# Recognition of an AsnC/Lrp ligand-binding domain by a nanobody

The target is an AsnC/Lrp ligand-binding domain-containing transcription regulator from the TACK group, and the binder is a nanobody (VHH).

Target sequence: MSIAFVLLNAELGAEGELLNQVKSIEHVKYVYVLYGAYDLVVKIEAPDSETLKKTISGQIRQLKNVRSTLTMTVIE

Starting nanobody: EVQLVESGGGLVQAGGSLRLSCAASGRTSSIDTTGWFRQAPGKERTFVARISSSGSSTYYADSVKGRFTISRDNAKNTVYLQMNSLKPEDTAIYYCAAIVRLAPGIYRFYWGQGTQVTVSS

Numbering is sequential along each chain and follows no antibody scheme. All structures and outcomes here are computed, not measured.

The site runs from a target helix (Leu19 to Ser24) through a loop (Ile25 to Val28) into a strand (Lys29 to Val33). The nanobody's CDR3 pairs with that strand through backbone hydrogen bonds, while CDR1 and CDR2 meet the helix around target Lys23. Framework residues cover the loop and reach target Lys54. All mutations are in the nanobody, and each design is made from, and compared with, the best design so far.

## Asp32Glu, Arg50Ser and Tyr107His

With Asp32Glu, Arg50Ser and Tyr107His, predicted affinity falls sharply. Originally, binder Asp32 forms a salt bridge with target Lys23, binder Arg50 hydrogen-bonds to the helix, and binder Tyr107 rests on target Leu19 and Val31. The variant has no reliable pose, and the loss cannot be assigned to one mutation.

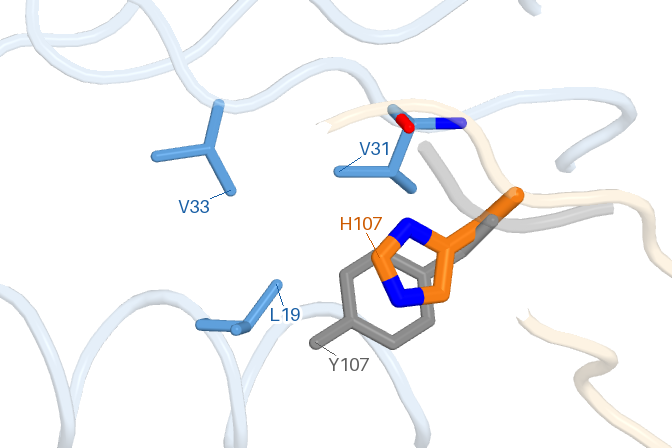
Tyr107His is overlaid on the earlier pose near target Leu19, Val31 and Val33, with the old side chain gray, the new one orange and target residues blue. Each close-up shows one of several predicted models, with close polar atoms joined by dashes; some don't hold up in repeat predictions, and the text doesn't count them.

## Asp32Tyr, Ile106Val and Tyr107Val

Combining Asp32Tyr, Ile106Val and Tyr107Val sends computed binding far down. The charge facing target Lys23 disappears, and the side chains touching target Tyr32, Leu19 and Val31 shrink. Either effect could explain why no convincing complex forms.

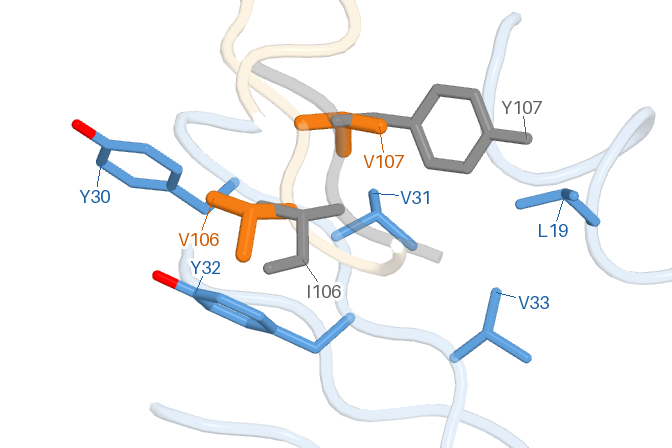
Tyr107Val and Ile106Val are overlaid on the earlier pose beside target Leu19, Val31 and Tyr32.

## Gly105Ser

Gly105Ser alone makes the nanobody much less likely to bind, by the model. Binder Gly105 shares a backbone hydrogen bond with target Val33. Serine could in principle keep that bond, so the contacts do not explain why the pose becomes uncertain.

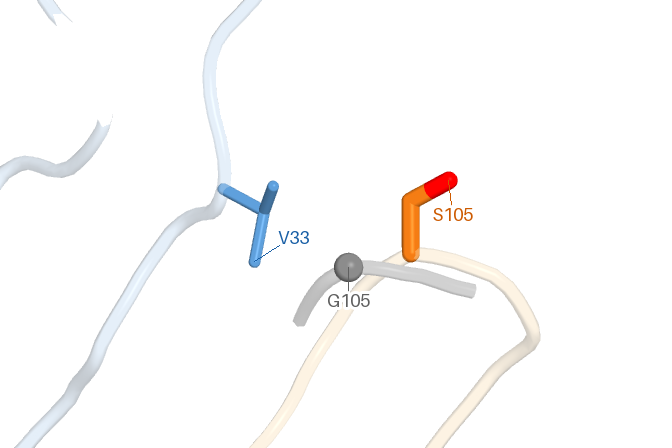
Gly105Ser is placed on the earlier pose beside target Val33.

## Gly105Asp

Predicted affinity drops steeply with Gly105Asp. Again no dependable pose preserves the bond to target Val33. Small polar side chains may disfavor the local backbone shape, at least in the starting CDR3.

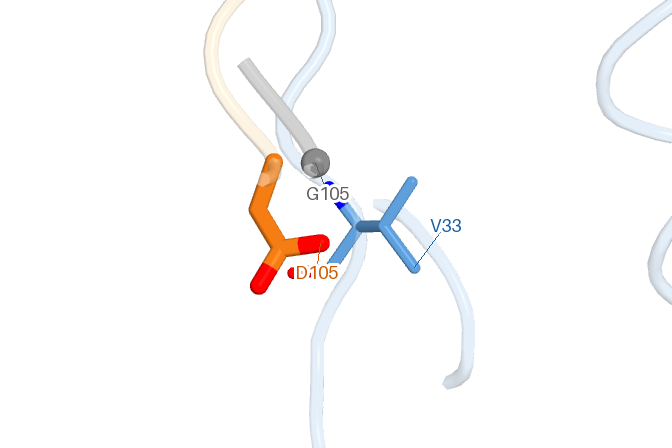
Gly105Asp is placed on the earlier pose beside target Val33.

## Arg108Pro and Phe109Trp

Arg108Pro with Phe109Trp greatly lowers computed binding. Binder Arg108 originally lies against target Tyr30, and binder Phe109 pairs its backbone with target Lys29. The variant cannot be placed reliably. Proline often disrupts strands and is a plausible cause, though it is not tested alone.

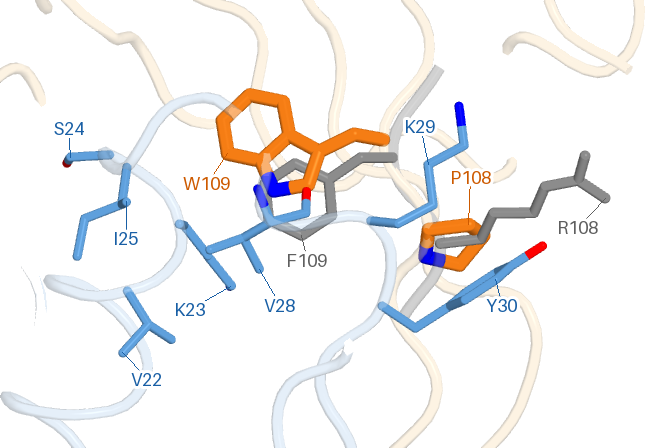
Phe109Trp and Arg108Pro appear with target Val22, Lys23, Val28, Lys29 and Tyr30.

## Tyr107Lys and Arg108Asn

The design with Tyr107Lys and Arg108Asn is far less likely to bind, by the model. No clear pose emerges. Lysine brings a charge toward the nonpolar target Leu19 and Val31, while the shorter asparagine may cover less of target Tyr30.

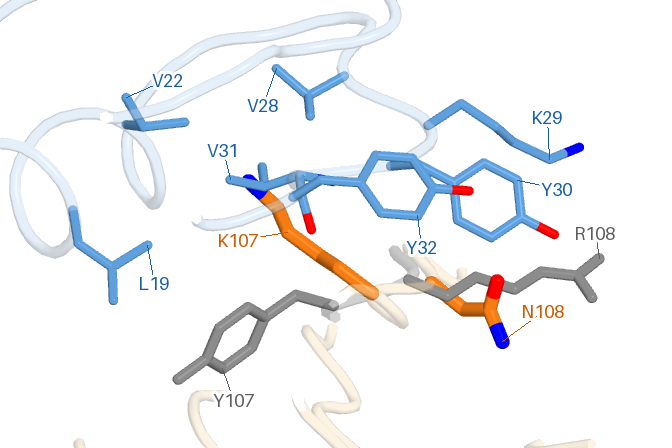
Tyr107Lys and Arg108Asn are superimposed on the earlier pose near target Leu19, Tyr30 and Val31.

## Arg50His and Phe109Leu

Arg50His and Phe109Leu together bring a large fall in predicted affinity, and the pose becomes uncertain. Histidine probably cannot match arginine's reach to target Asn20 and Ser24. Leucine offers less surface than phenylalanine to target Lys23, Val28, Lys29 and Val31.

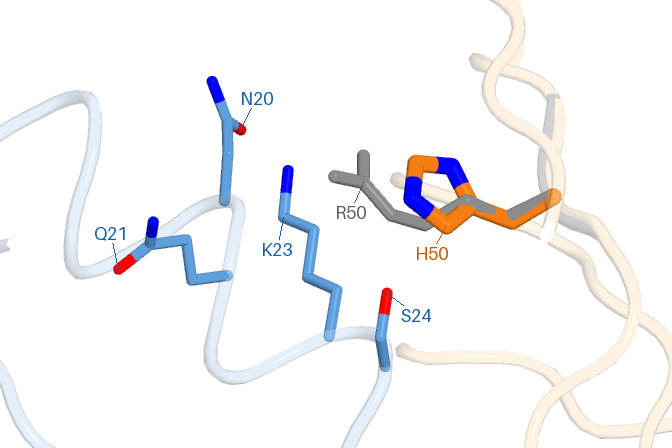
Arg50His is overlaid on the earlier pose near target Asn20, Lys23 and Ser24.

## Arg50Thr

Computed binding goes down sharply with Arg50Thr alone. Binder Arg50 lies along target Lys23 and hydrogen-bonds to target Ser24 and the backbone of target Asn20. With threonine there is no trustworthy pose, suggesting that this helix calls for a long hydrogen-bond donor.

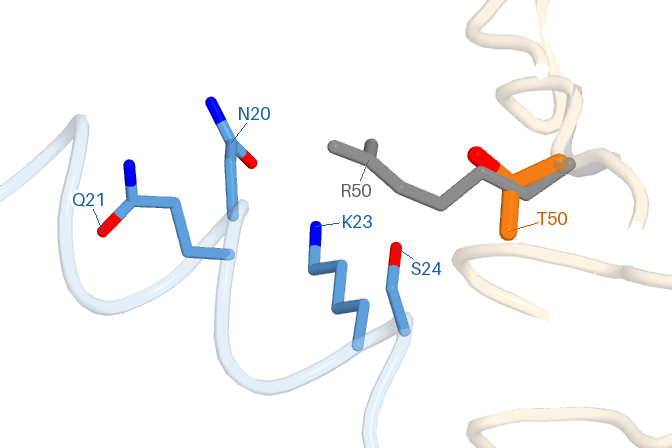
Arg50Thr is overlaid on the earlier pose near target Asn20, Lys23 and Ser24.

## Ser30Asn, Arg108Trp and Phe109Trp

With Ser30Asn, Arg108Trp and Phe109Trp, predicted affinity rises sharply, and this replaces the starting nanobody as the best design so far.

Where binder Arg108 holds a positive charge near target Lys29, tryptophan packs against both that lysine and target Tyr30. A neutral ring can lie along a lysine's hydrocarbon stem without repelling its tip. Binder Trp109 keeps the backbone bond to target Lys29 and the packing with target Val28 and Val31, while exchanging target Lys23 for Val22 and Tyr30. Elsewhere, binder Glu44 no longer sits close to the like charge of target Glu26.

Binder residue 30 makes no steady contact before or after. The tryptophans are thus the likelier contributors, but this design does not separate the mutations.

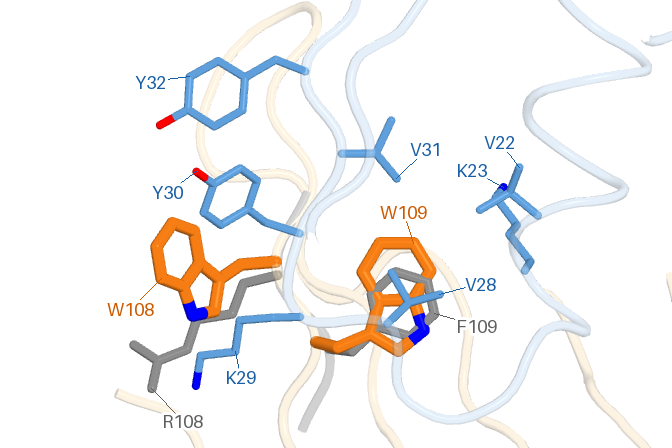
Phe109Trp and Arg108Trp appear with target Val22, Val28, Lys29, Tyr30 and Val31.

## Trp108Arg and Trp109Phe

The reversions Trp108Arg and Trp109Phe send computed binding far down. Arginine hydrogen-bonds to target Tyr30 but again brings its charge near target Lys29, and phenylalanine loses target Val22 and Tyr30. Binder Asn30 is still present, so it cannot sustain the gain alone.

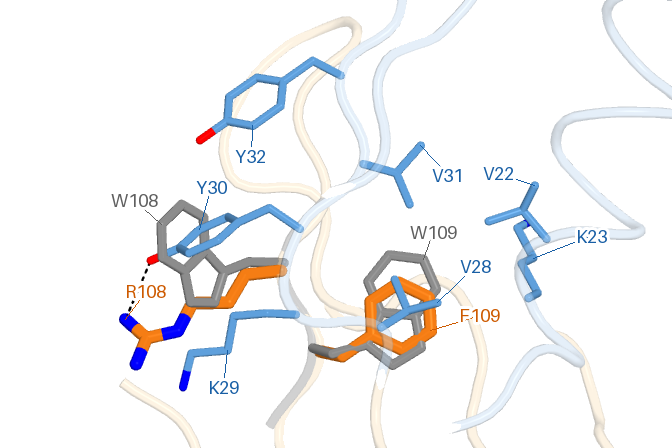
Trp109Phe and Trp108Arg appear with target Val22, Lys23, Lys29 and Tyr30.

## Gly105Pro

Gly105Pro leaves the nanobody much less likely to bind, by the model. The backbone bond to target Val33 survives, and binder Ile106 gains contact with target Tyr30. However, binder Trp111 loses a hydrogen bond to the backbone of target Val28, and binder Glu44 again approaches target Glu26. The rigid proline may shift how the whole nanobody sits.

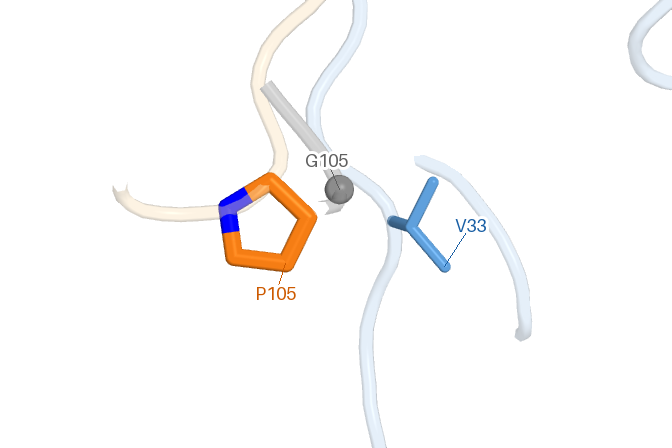
Gly105Pro is shown beside target Val33.

## Ile99Leu and Tyr107Phe

Predicted affinity falls steeply with Ile99Leu and Tyr107Phe. Beforehand, binder Ile99 touches target Lys23 and binder Tyr107 touches target Leu19; afterwards, no pose is reliable. Both mutations are conservative, which suggests that isoleucine's branching, tyrosine's hydroxyl or both matter.

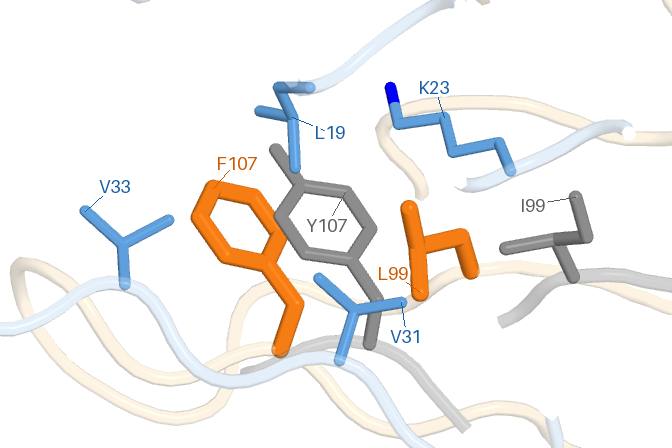
Tyr107Phe and Ile99Leu appear with target Leu19, Lys23, Val31 and Val33.

## Arg50Pro

Arg50Pro causes a large drop in computed binding, leaving no well-defined complex. Proline cannot supply arginine's hydrogen bonds to target Asn20 and Ser24, and it may also distort the nanobody's backbone. As with threonine, the result points to a need for arginine's reach and donor groups.

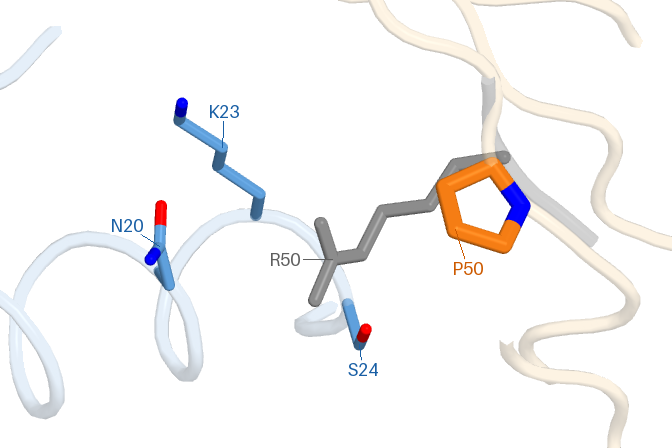
Arg50Pro is superimposed on the earlier pose near target Asn20, Lys23 and Ser24.

## Ile99Val, Ile106Tyr and Trp109Leu

By the model, Ile99Val, Ile106Tyr and Trp109Leu make binding far less likely. They trim the side chains facing target Lys23 and the patch of target Val22, Val28 and Val31, and add bulk beside target Tyr32. Without a credible pose, these effects cannot be untangled.

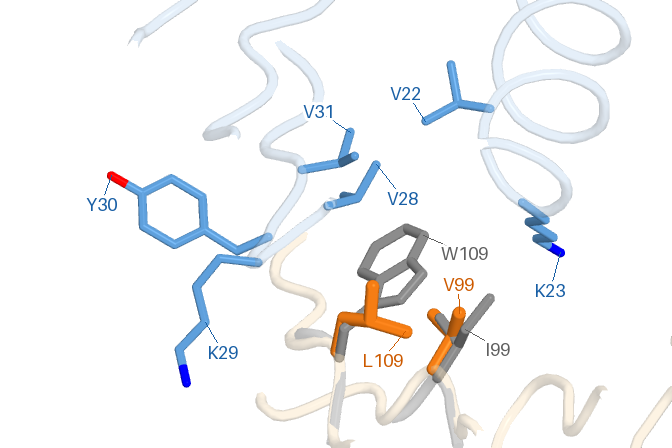
Trp109Leu and Ile99Val are overlaid on the earlier pose near target Val22, Lys23, Val28 and Val31.

## Gly105Tyr

Computed binding goes up with Gly105Tyr, which is carried forward. The backbone bond to target Val33 persists and no new contact appears, so the reason for the gain is unclear. Glycine is evidently not required here. Serine and aspartate were tried before the tryptophans were added, so they are not directly comparable.

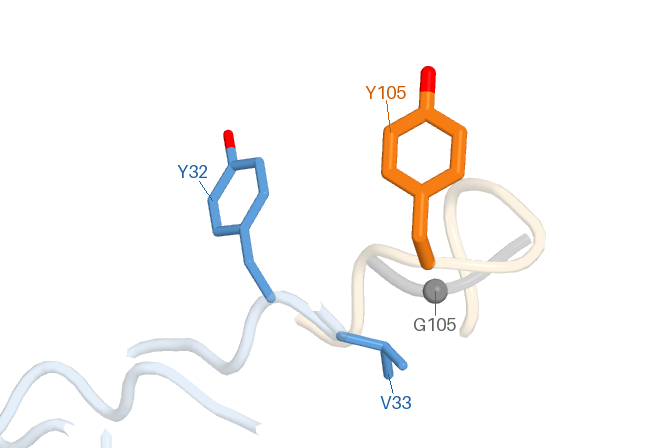
Gly105Tyr is shown beside target Tyr32 and Val33.

## Asp32Leu and Ile106Leu

Asp32Leu with Ile106Leu greatly reduces predicted affinity, and the nanobody's placement becomes uncertain. Leucine cannot replace the salt bridge to target Lys23, and altered branching at binder position 106 may fit target Tyr32 less well. Either could be responsible.

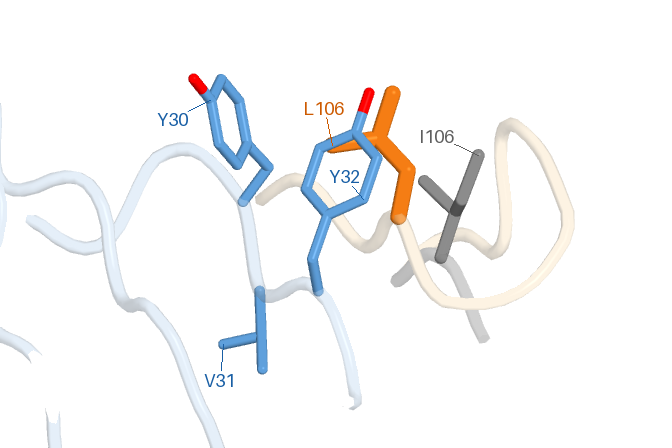
Ile106Leu is placed on the earlier pose beside target Tyr30, Val31 and Tyr32.

## Trp108Arg

On its own, Trp108Arg drives computed binding sharply down. Arginine still lies against target Tyr30 and adds a hydrogen bond to it, but packing with target Lys29 gives way to a close approach of like charges. Binder Arg45 also loses contact with target His27. This isolates the value of binder Trp108, which probably combines better packing with relief from repulsion.

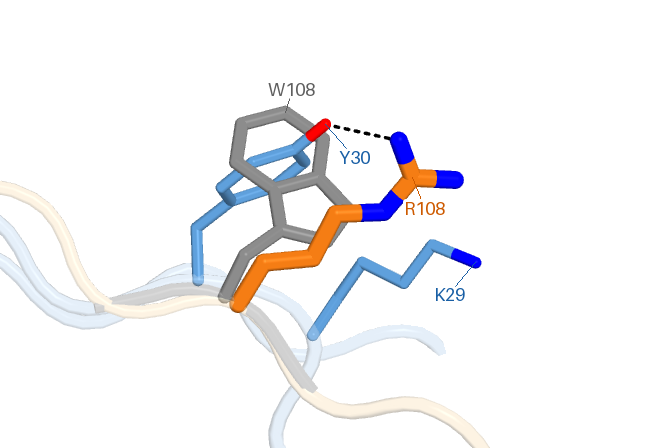
Trp108Arg is shown with target Lys29 and Tyr30.

## Tyr59Ile and Tyr105His

Predicted affinity rises with Tyr59Ile and Tyr105His, and both are kept. Binder His105 retains the backbone bond to target Val33, while binder position 59 has no lasting target contact in either form. Binder Arg50 gains a further hydrogen bond to target Asn20. The change at position 59, also in CDR2, might let that arginine settle differently, but neither mutation is tested alone.

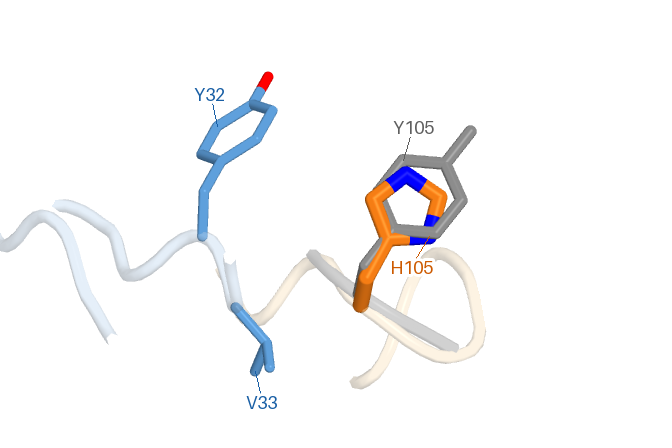
Tyr105His is shown beside target Tyr32 and Val33.

## Thr33Val, Ile99Thr and Trp109Tyr

The design with Thr33Val, Ile99Thr and Trp109Tyr is much less likely to bind, by the model, and has no dependable pose. Binder Thr33 only grazes target Lys23. Likelier causes are the polar threonine replacing isoleucine against that lysine, or the smaller ring facing the target's valines.

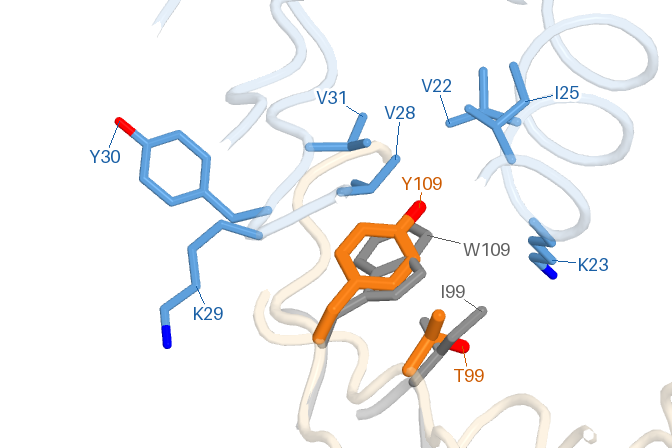
Trp109Tyr and Ile99Thr are overlaid on the earlier pose near target Val22, Lys23, Val28 and Val31.

## The final design and the target's preferences

The best design overall carries Ser30Asn, Tyr59Ile, Gly105His, Arg108Trp and Phe109Trp. Its predicted binding is far stronger than that of the starting nanobody, and its interface is modelled with confidence.

Final nanobody: EVQLVESGGGLVQAGGSLRLSCAASGRTSNIDTTGWFRQAPGKERTFVARISSSGSSTIYADSVKGRFTISRDNAKNTVYLQMNSLKPEDTAIYYCAAIVRLAPHIYWWYWGQGTQVTVSS

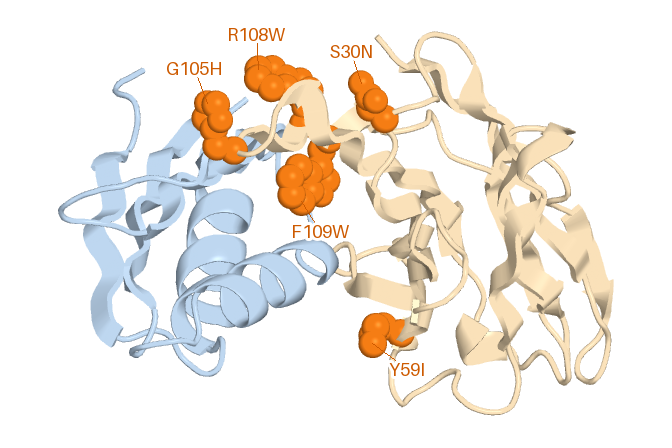
The final complex shows the target in pale blue and the binder in pale orange, with side chains that differ from the start as orange spheres.

The predictions favor a CDR3 whose backbone at positions 105, 107 and 109 pairs with target Val33, Val31 and Lys29. Along that strand, the clearest preference is for tryptophan over arginine at binder position 108, against target Lys29 and Tyr30. Binder Trp109 covers the neighboring valines, although its separate contribution is untested. Tyrosine or histidine suits binder position 105 when both tryptophans are present.

At the helix, the predictions favor the long donor side chain of binder Arg50 for target Asn20 and Ser24. They also support keeping the binder's acidic Asp32 and nonpolar Ile99 around target Lys23, and its Ile106 and Tyr107 against target Tyr32 and Leu19, though that evidence comes only from combined mutations. The binder's framework residues Phe37, Glu44, Arg45, Phe47 and Trp111 complete the interface and are never varied.

By the model, the changes to avoid in the binder are a positive charge at 108, a shorter side chain at 50 and proline in the pairing strand. Serine or aspartate at 105 and smaller side chains at 107 or 109 also fare poorly in the designs that contain them.